# Mutating a nanobody against Synechocystis slr1419

A threonine in a short loop, just ahead of a helix, lay at the center of the modelled nanobody site on the uncharacterized SufE-like protein slr1419 from Synechocystis sp.

Target sequence: MNRLSIIFPNLVMANATLPPNLAKIVERFQRHTDPKKRYEQLLWYGKKLEPMMEEGKIAANKVQGCVSQVYITADLEDGKVMYQGDSDAQLVKGLVALLIQGLNGLTPTEIVELTPDFIEATGLQVSLTPSRANGFYNIFKMMQTKAIAFQLGQSYGEG

Starting nanobody: EVKLVESGGGLVQPGGSLRLSCAASGFTFSGYIMGWYRQTPGKQRDLVADIDKMGIADYGDSVKGRFTISRDNTKNTVYLQMNSLKPEDTAVYYCARFEVRGGRYYAYWGQGTQVTVSS

The predicted pose of the binder on its target:
Amino acid sequence: MNRLSIIFPNLVMANATLPPNLAKIVERFQRHTDPKKRYEQLLWYGKKLEPMMEEGKIAANKVQGCVSQVYITADLEDGKVMYQGDSDAQLVKGLVALLIQGLNGLTPTEIVELTPDFIEATGLQVSLTPSRANGFYNIFKMMQTKAIAFQLGQSYGEG
Amino acid sequence: EVKLVESGGGLVQPGGSLRLSCAASGFTFSGYIMGWYRQTPGKQRDLVADIDKMGIADYGDSVKGRFTISRDNTKNTVYLQMNSLKPEDTAVYYCARFEVRGGRYYAYWGQGTQVTVSS
């Protein structure tokens, strides 16, 4: 076959144990095999995302490799990471909100040790275009980068 | 056999418009994510647009606001409406059907159709 493959970053096989909030989210998406219902669930998550203040929408907080504009900030509160995020696209707001809901309240170590395999476990890839799936992965990686900064004893960004 | 046949390419002046079509056969069209990519000699294929099963699209930065991808599941066809064409849009345009295997996207490509934007 003379097919050219579009290759996105490999997803690494995850340990079976996920943090509780992330595990619940994965389970919810796994219940619905209908792509339309998964799409509606993403939109629902996006509607719950609080708008980010303009002060947080700076270059240092912008996710690279996304076809939409996406911003992520992180703060450390009592040893736990608290993310905020926003996007100019409704479906991408859903992806941001999903990750924030799954990862908020975890320690930096817990976040850094996660692999992206949960993304495959959601089953969303069959409903997402390649460009959105790539964006989803890049949002997760930026959230991990911010957690690494806290793990090293550095404050990440101004937000 | 999976087939994707692009049509609608040609020569057009800057500021002009073209509509590309990609006729699909050999698979259940409505069950697949589709896209348009383009390639100039010596470069890799670049995203123009992709469209999910629900008809929601994303676009490459250089074509946002000028190009529109759409699909008609009753005709097994994906379209690319290209407006306000520029010389840098000159390329071979490829239709793609996407599959996910092991967390990776794989594309089945059509043979391509040439678009040339020139005075």
């Amino acid at each position: 076959m003379n097919r050219l493959s579009i290759i996105f970053p490999n997803l690494v096989m995850a340990n079976a144990t996920l943090p509780p909030n992330l595990a619940k989210i994965v389970e919810r998406f796994q219940r619905h095999t209908d792509p339309k219902k998964r799409y509606e669930q993403l939109l629902w998550y996006g509607k719950k995302l609080e708008p980010m203040m303009e002060e947080g929408k700076i270059a240092a907080n912008k996710v690279q490799g996304c076809v939409s504009q996406v911003y992520i900030t992180a703060d450390l509160e009592d040893g736990k990471v608290m993310y905020q995020g926003d996007s100019d696209a409704q479906l991408v707001k859903g992806l941001v909100a999903l990750l924030i809901q799954g990862l908020n309240g975890l320690t930096p170590t817990e976040i850094v040790e996660l692999t992206p395999d949960f993304i495959e476990a959601t089953g969303l890839q069959v409903s997402l275009t390649p460009s959105r799936a790539n964006g989803f992965y890049n949002i997760f990686k930026m959230m991990q980068t911010k957690a690494i900064a806290f793990q090293l004893g550095q404050s990440y960004g101004e937000g | 056999e999976v087939k994707l046949v692009e049509s609608g390419g040609g020569l057009v002046q800057p500021g002009g418009s073209l509509r590309l079509s990609c006729a699909a056969s050999g698979f259940t069209f409505s069950g697949y994510i589709m896209g348009w990519y383009r390639q100039t000699p010596g470069k890799q294929r670049d995203l123009v647009a992709d469209i999910d099963k629900m008809g929601i699209a994303d676009y490459g930065d250089s074509v946002k606001g000028r190009f529109t991808i759409s699909r008609d599941n009753t005709k097994n066809t994906v379209y690319l409406q290209m407006n306000s064409l520029k010389p840098e849009d000159t390329a071979v345009y490829y239709c793609a059907r996407f599959e996910v295997r092991g967390g990776r996207y794989y594309a089945y490509w059509g043979q391509g159709t040439q678009v040339t934007v020139s005075s």

That residue was target Thr129 (numbering is sequential along each chain, with no antibody scheme). Around it gathered binder Ile33 from CDR1, Asp50 and Asp58 from CDR2, and Tyr105 from CDR3. CDR2 also reached target Lys36, Tyr39 and Arg132, while CDR3 covered target Gln125 and Pro130. Every structure here was predicted, and every effect came from comparing those predictions, with nothing measured. Each variant was built on the best design so far, called the template.

## 1. D58N+Y108W

D58N+Y108W was favored by the calculation and became the template. In CDR2, Asp58 had formed a salt bridge with target Arg132 and a hydrogen bond with Thr129. The neutral asparagine still lay against target Val67 and Arg132, but hydrogen-bonded to Ser131 and Arg132, suggesting that a charge was unnecessary here. Binder Trp108, at the end of CDR3, made no consistent contact, so Asn58 seemed the likelier contributor, though it was not tested alone.

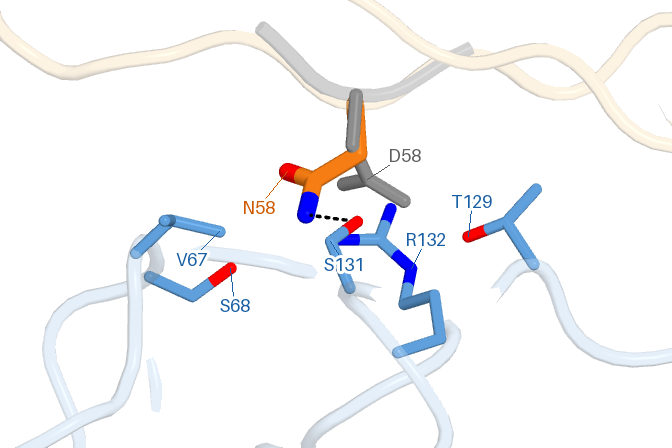
D58N beside target Val67, Thr129, Ser131 and Arg132, with the old side chain gray, the new one orange and target residues blue. Throughout, dashed lines are the polar contacts of just the one model drawn; the text counts only contacts that most of the models share.

## 2. D50S+V100L

The calculation strongly disfavored D50S+V100L. Binder Asp50 had hydrogen-bonded to target Thr129 and Ser131, and Val100 in CDR3 had rested against target Gln125. The mutated nanobody could not be placed reliably, leaving no new contacts to interpret. Serine may have been too short or leucine too bulky.

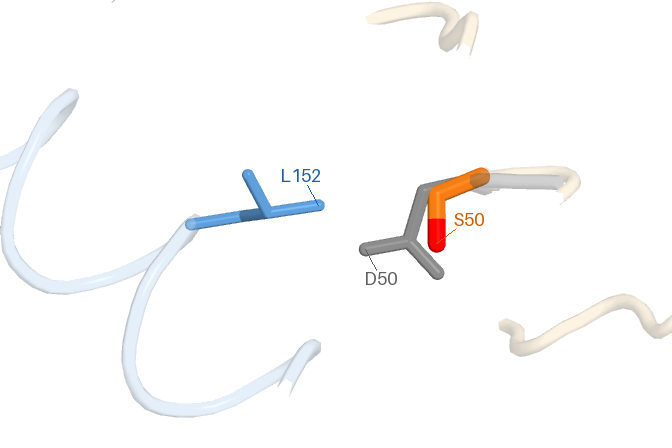
D50S with target Leu152, the old binder superimposed on the new pose.

## 3. A57D+G103N

A57D+G103N was predicted to be harmful. In CDR2, residue 57 bonded to target Arg132 through its backbone before and after, so aspartate added a charge without a new partner. In CDR3, Gly103 had only grazed the target, whereas asparagine lay against target Glu120 and made a backbone hydrogen bond to it. Binder Lys53 meanwhile lost its bond to the backbone of target Val126. These changes did not clearly explain the decline.

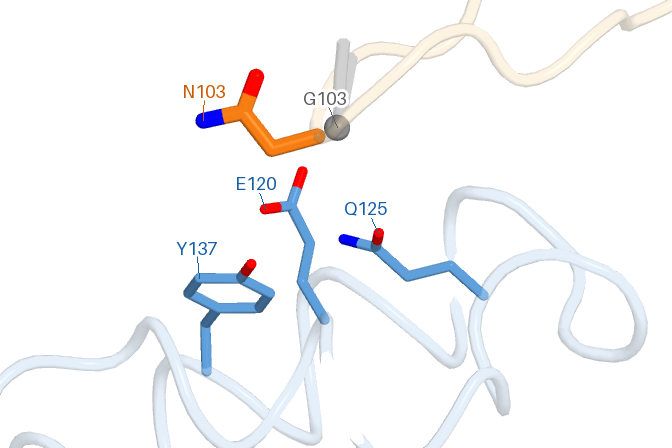
G103N near target Glu120, Gln125 and Tyr137.

## 4. K53L+W108Y

With K53L+W108Y, the nanobody was less likely to bind, by the model. In CDR2, Leu53 gave up the lysine's hydrogen bond to the target Val126 backbone and only brushed Pro35 and Lys36 in return. Binder Tyr108 settled against target Asn2 and Leu4, but binder Ile56, Asn58 and Lys64 lost interactions with target Tyr39, Arg132 and Val67, respectively. Framework Arg45 also approached the like-charged target Arg3. Contact with the target's N-terminus apparently did not repay a loosened CDR2.

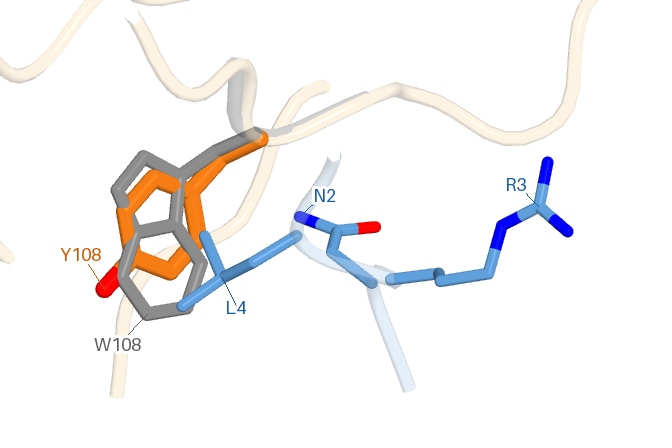
W108Y with target Asn2, Arg3 and Leu4, the old binder overlaid on the new pose.

## 5. I56E+Y105I

I56E+Y105I was predicted to be very harmful, and no trustworthy complex emerged. Binder Tyr105 had lain against target Gln125, Thr129, Pro130 and Ala133 while hydrogen-bonding to the backbone of Gln125 and Leu128. Isoleucine offered neither the ring nor the hydroxyl, a plausible cause. However, glutamate also put a charge where binder Ile56 had met target Tyr39, and could have shared the blame.

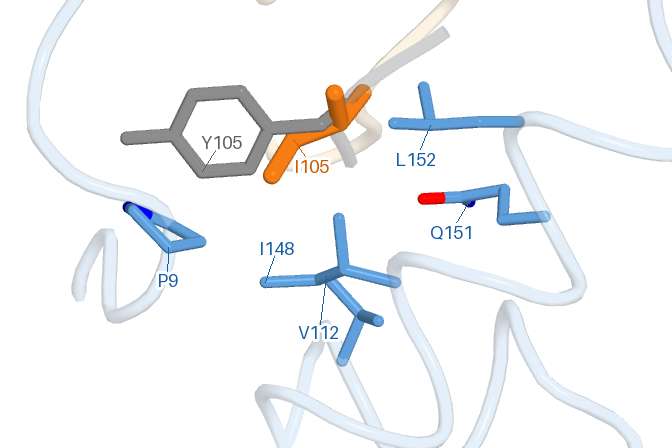
Y105I with target Pro9, Val112, Ile148, Gln151 and Leu152, the old binder superimposed on the new pose.

## 6. I33V+K53I

I33V+K53I made binding more likely, by the model, and both mutations were carried forward. The nanobody shifted, and the smaller Val33 touched target Leu128 as well as Thr129. Binder Ile53 exchanged the lysine's hydrogen bond for packing against target Pro35, Lys36, Tyr39 and Ser127. The rings and lysine stem there offer nonpolar surface, which isoleucine reached as leucine had not, perhaps through its different branching or the room left by Val33. Binder Asp50 lost its hydrogen bonds to target Thr129 and Ser131, while Asn58 gained one to that threonine.

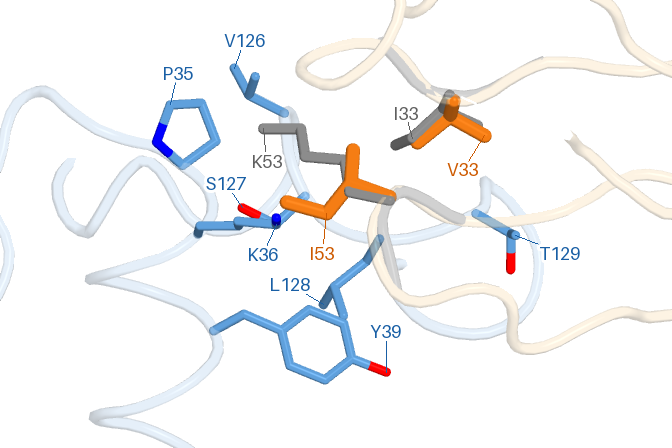
I33V+K53I among target Pro35, Lys36, Tyr39 and Val126 to Thr129, the old binder overlaid on the new pose.

## 7. F98Y+W108Y

Predicted to be helpful, F98Y+W108Y became the next template. In CDR3, Tyr98 lay on target Pro130 as phenylalanine had, preserving a common pairing of aromatic ring and proline. Binder Trp108 had skimmed the target's N-terminus, and the restored tyrosine made no lasting contact. Binder Val33 additionally reached target Ser127. With no hydrogen bond to the target seen for either new hydroxyl, the gain may have reflected subtly better seating.

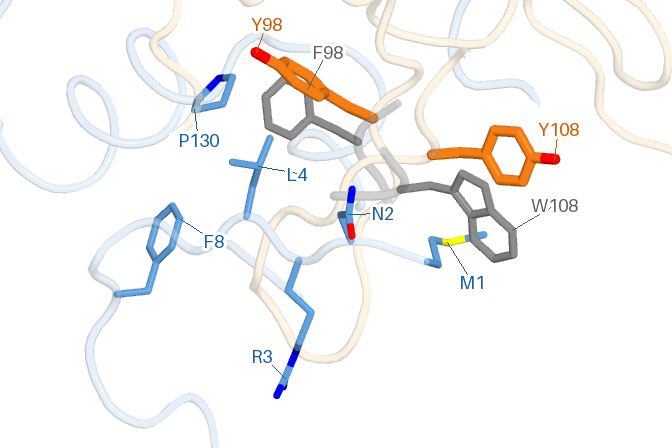
F98Y+W108Y with target Met1 to Leu4, Phe8 and Pro130.

## 8. R104K+Y106L

R104K+Y106L was predicted to be harmless but no real help, so the template stayed. In CDR3, Arg104 had lacked a stable partner and Tyr106 had only grazed target Leu4. Neither replacement engaged the target consistently. Although the nanobody moved, these side chains seemed to contribute little.

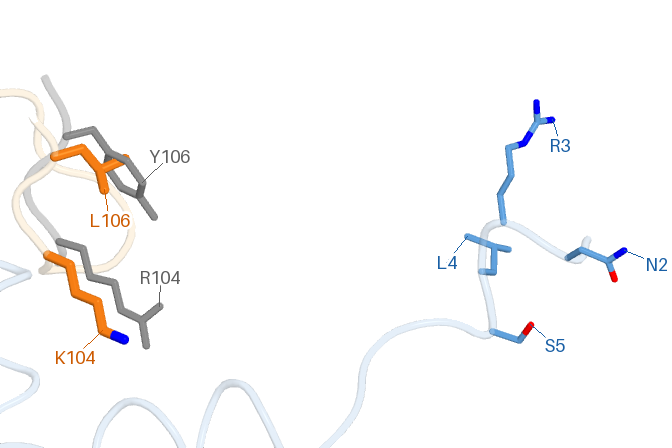
R104K+Y106L with target Asn2, Arg3, Leu4 and Ser5.

## 9. D50F+A107N

D50F+A107N left the nanobody far less likely to bind, by the model, with no dependable placement. Binder Asp50 had still been packed against target Thr129, where a phenyl ring may simply not have fitted. Ala107 in CDR3 had been peripheral, just reaching target Leu4, which made position 50 the stronger suspect.

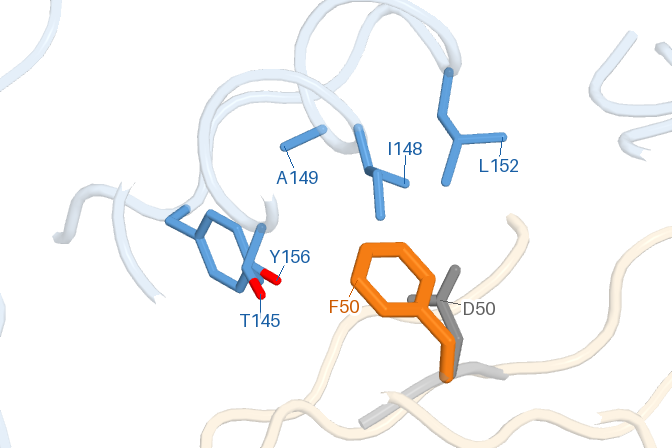
D50F with target Thr145, Ile148, Ala149, Leu152 and Tyr156, the old binder superimposed on the new pose.

## 10. Y98F+R101Y

Y98F+R101Y was heavily disfavored by the calculation. Binder Phe98 stayed on target Pro130, and Tyr101, replacing an unengaged CDR3 arginine, found target Ile6 and Phe8. As the nanobody shifted, its Gly102 and Tyr106 picked up target Ile7, while its Val33 left target Ser127. CDR3 may have been drawn toward the N-terminal segment at the expense of the central loop, though losing the Tyr98 hydroxyl could also have mattered.

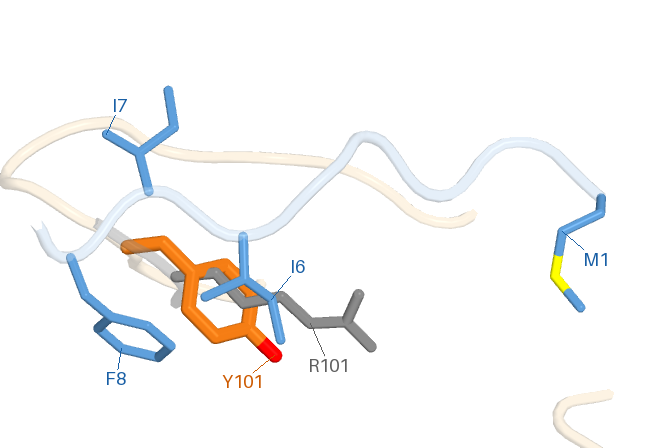
R101Y beside target Met1, Ile6, Ile7 and Phe8.

## 11. G103Q+Y106V

The calculation disfavored G103Q+Y106V. Binder Gly103 had made backbone hydrogen bonds to target Glu120 and Gln125. In a shifted complex, glutamine kept the former and added side-chain bonds to target Asp117 and Glu120, but lost the latter. Binder Val106 lacked the tyrosine's faint contact with target Leu4. Since position 106 had tolerated leucine, the CDR3 loop perhaps depended on glycine's backbone freedom.

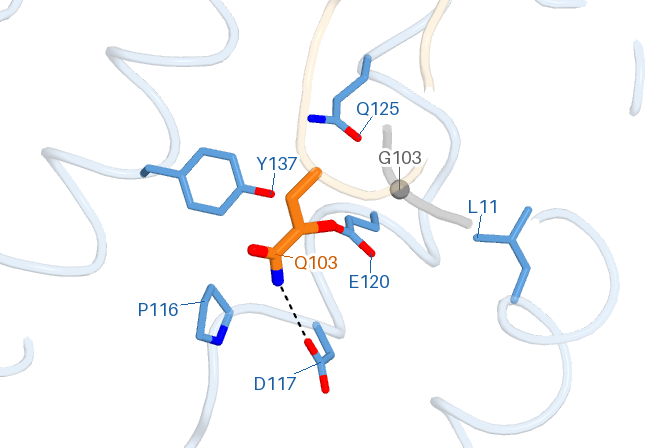
G103Q near target Asp117, Glu120, Gln125 and Tyr137.

## 12. I56N+N58K

For I56N+N58K, the predicted harm was large. Binder Asn56 gained a hydrogen bond to target Tyr39, which isoleucine had been touching only lightly. Binder Lys58, however, lost the asparagine's bonds to target Thr129 and Ser131, lay against Val67 and brought a positive charge close to Arg132. Repulsion and lost bonding probably outweighed any gain at position 56.

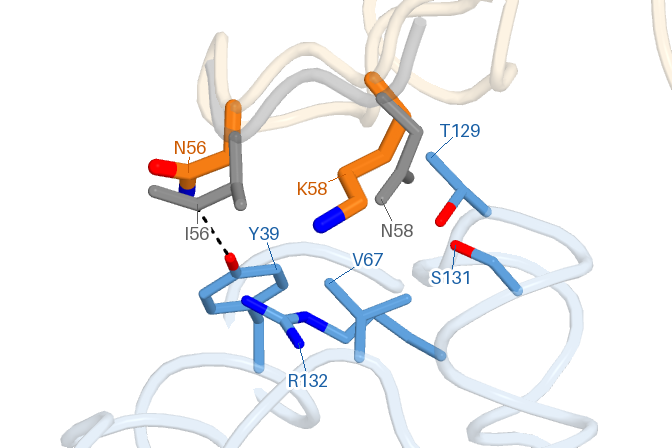
I56N+N58K with target Tyr39, Val67, Thr129, Ser131 and Arg132.

## 13. Y105K+Y108W

By the model, Y105K+Y108W was much less likely to bind. Binder Lys105 retained only target Pro130 from the tyrosine's partners, and Trp108 found no regular contact. The nanobody moved, separating its Val33, Ile53 and Val100 from target Ser127, Lys36 and Val126, respectively. This suggested that Tyr105 had helped position all three CDRs.

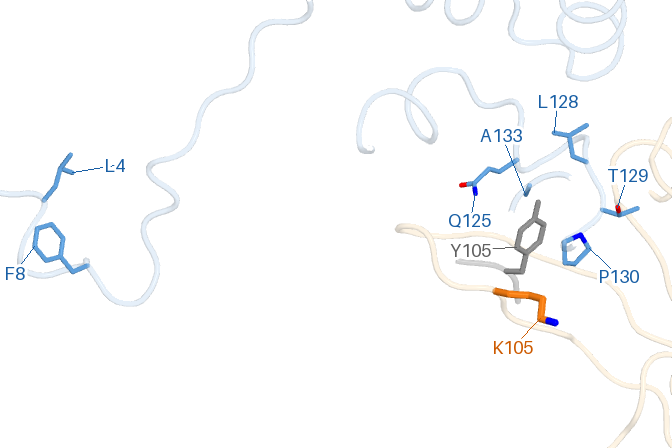
Y105K among target Gln125, Leu128, Thr129, Pro130 and Ala133.

## 14. V100D+Y105W

V100D+Y105W was sharply disfavored by the calculation, which found no convincing arrangement. Aspartate put a charge where binder Val100 had packed against target Gln125 and Val126. Tryptophan kept binder position 105 aromatic, but was larger and lacked the hydroxyl suited to bonding with the target backbone. Either mutation could have been responsible.

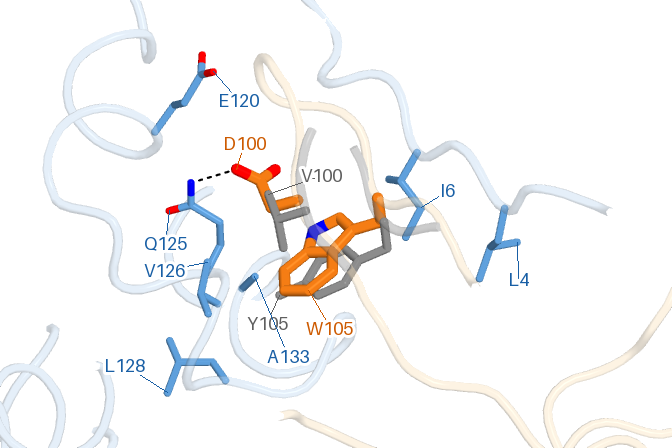
V100D+Y105W with target Glu120, Gln125, Val126, Leu128 and Ala133.

## 15. V33I+Y98F

V33I+Y98F, which restored two starting residues, was predicted to be severely harmful. Binder Ile33 kept target Thr129 but lost Ser127 and Leu128, and binder Ile53 parted from target Lys36 and Ser127. Binder Phe98 touched target Ile7 besides Pro130, while framework Arg45 neared the positive target Arg3. A regained bond from binder Asp50 to target Thr129 did not compensate. The extra methyl group at position 33 may have hindered Ile53, though its effect was not separated from that of Y98F.

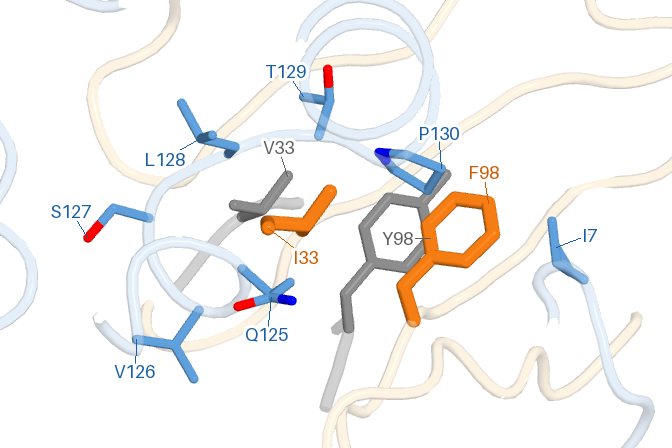
V33I+Y98F with target Ile7 and Gln125 to Pro130.

## The resulting design

Variant 7 was the best overall, and the calculation favored it greatly over the start. It carried I33V+K53I+D58N+F98Y, with position 108 returned to tyrosine.

Final nanobody: EVKLVESGGGLVQPGGSLRLSCAASGFTFSGYVMGWYRQTPGKQRDLVADIDIMGIANYGDSVKGRFTISRDNTKNTVYLQMNSLKPEDTAVYYCARYEVRGGRYYAYWGQGTQVTVSS

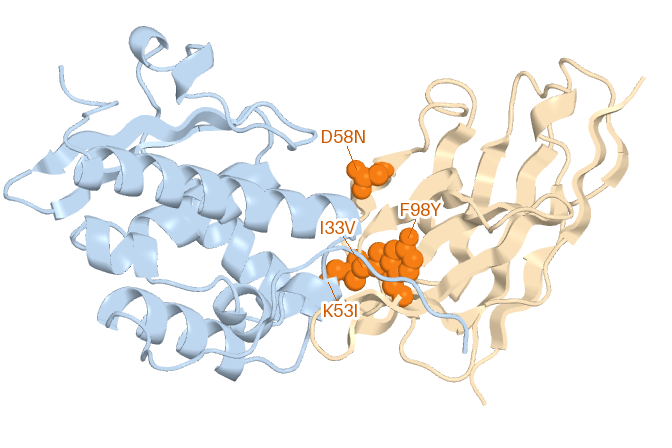
The final complex, with the target pale blue, the binder pale orange and side chains that differ from the start as orange spheres.

## What this target wanted from a binder

The predictions favored a close fit around target Gln125 to Ala133. In CDR3, that meant Tyr105 for ring packing and bonds to the target backbone, Tyr98 on target Pro130, a small nonpolar Val100 and a flexible Gly103. In CDR1 and CDR2, it meant a compact Val33 against the central loop, together with hydrophobic Ile53 and the unvaried Met54 on the target helix bearing Lys36 and Tyr39. Short polar side chains, binder Asp50 and Asn58, suited the surroundings of target Thr129, while binder Asp52, also unvaried, bonded to target Tyr39.

The predictions disfavored variants that placed positive charge beside target Arg132, replaced binder Asp50, Val100 or Tyr105, or gave binder position 103 an amide side chain. Because mutations came in pairs, each of these preferences remained an inference. Extra contacts with the target's N-terminal segment repeatedly appeared in disfavored variants, so the calculation gave no reason to pursue them at the cost of the central fit.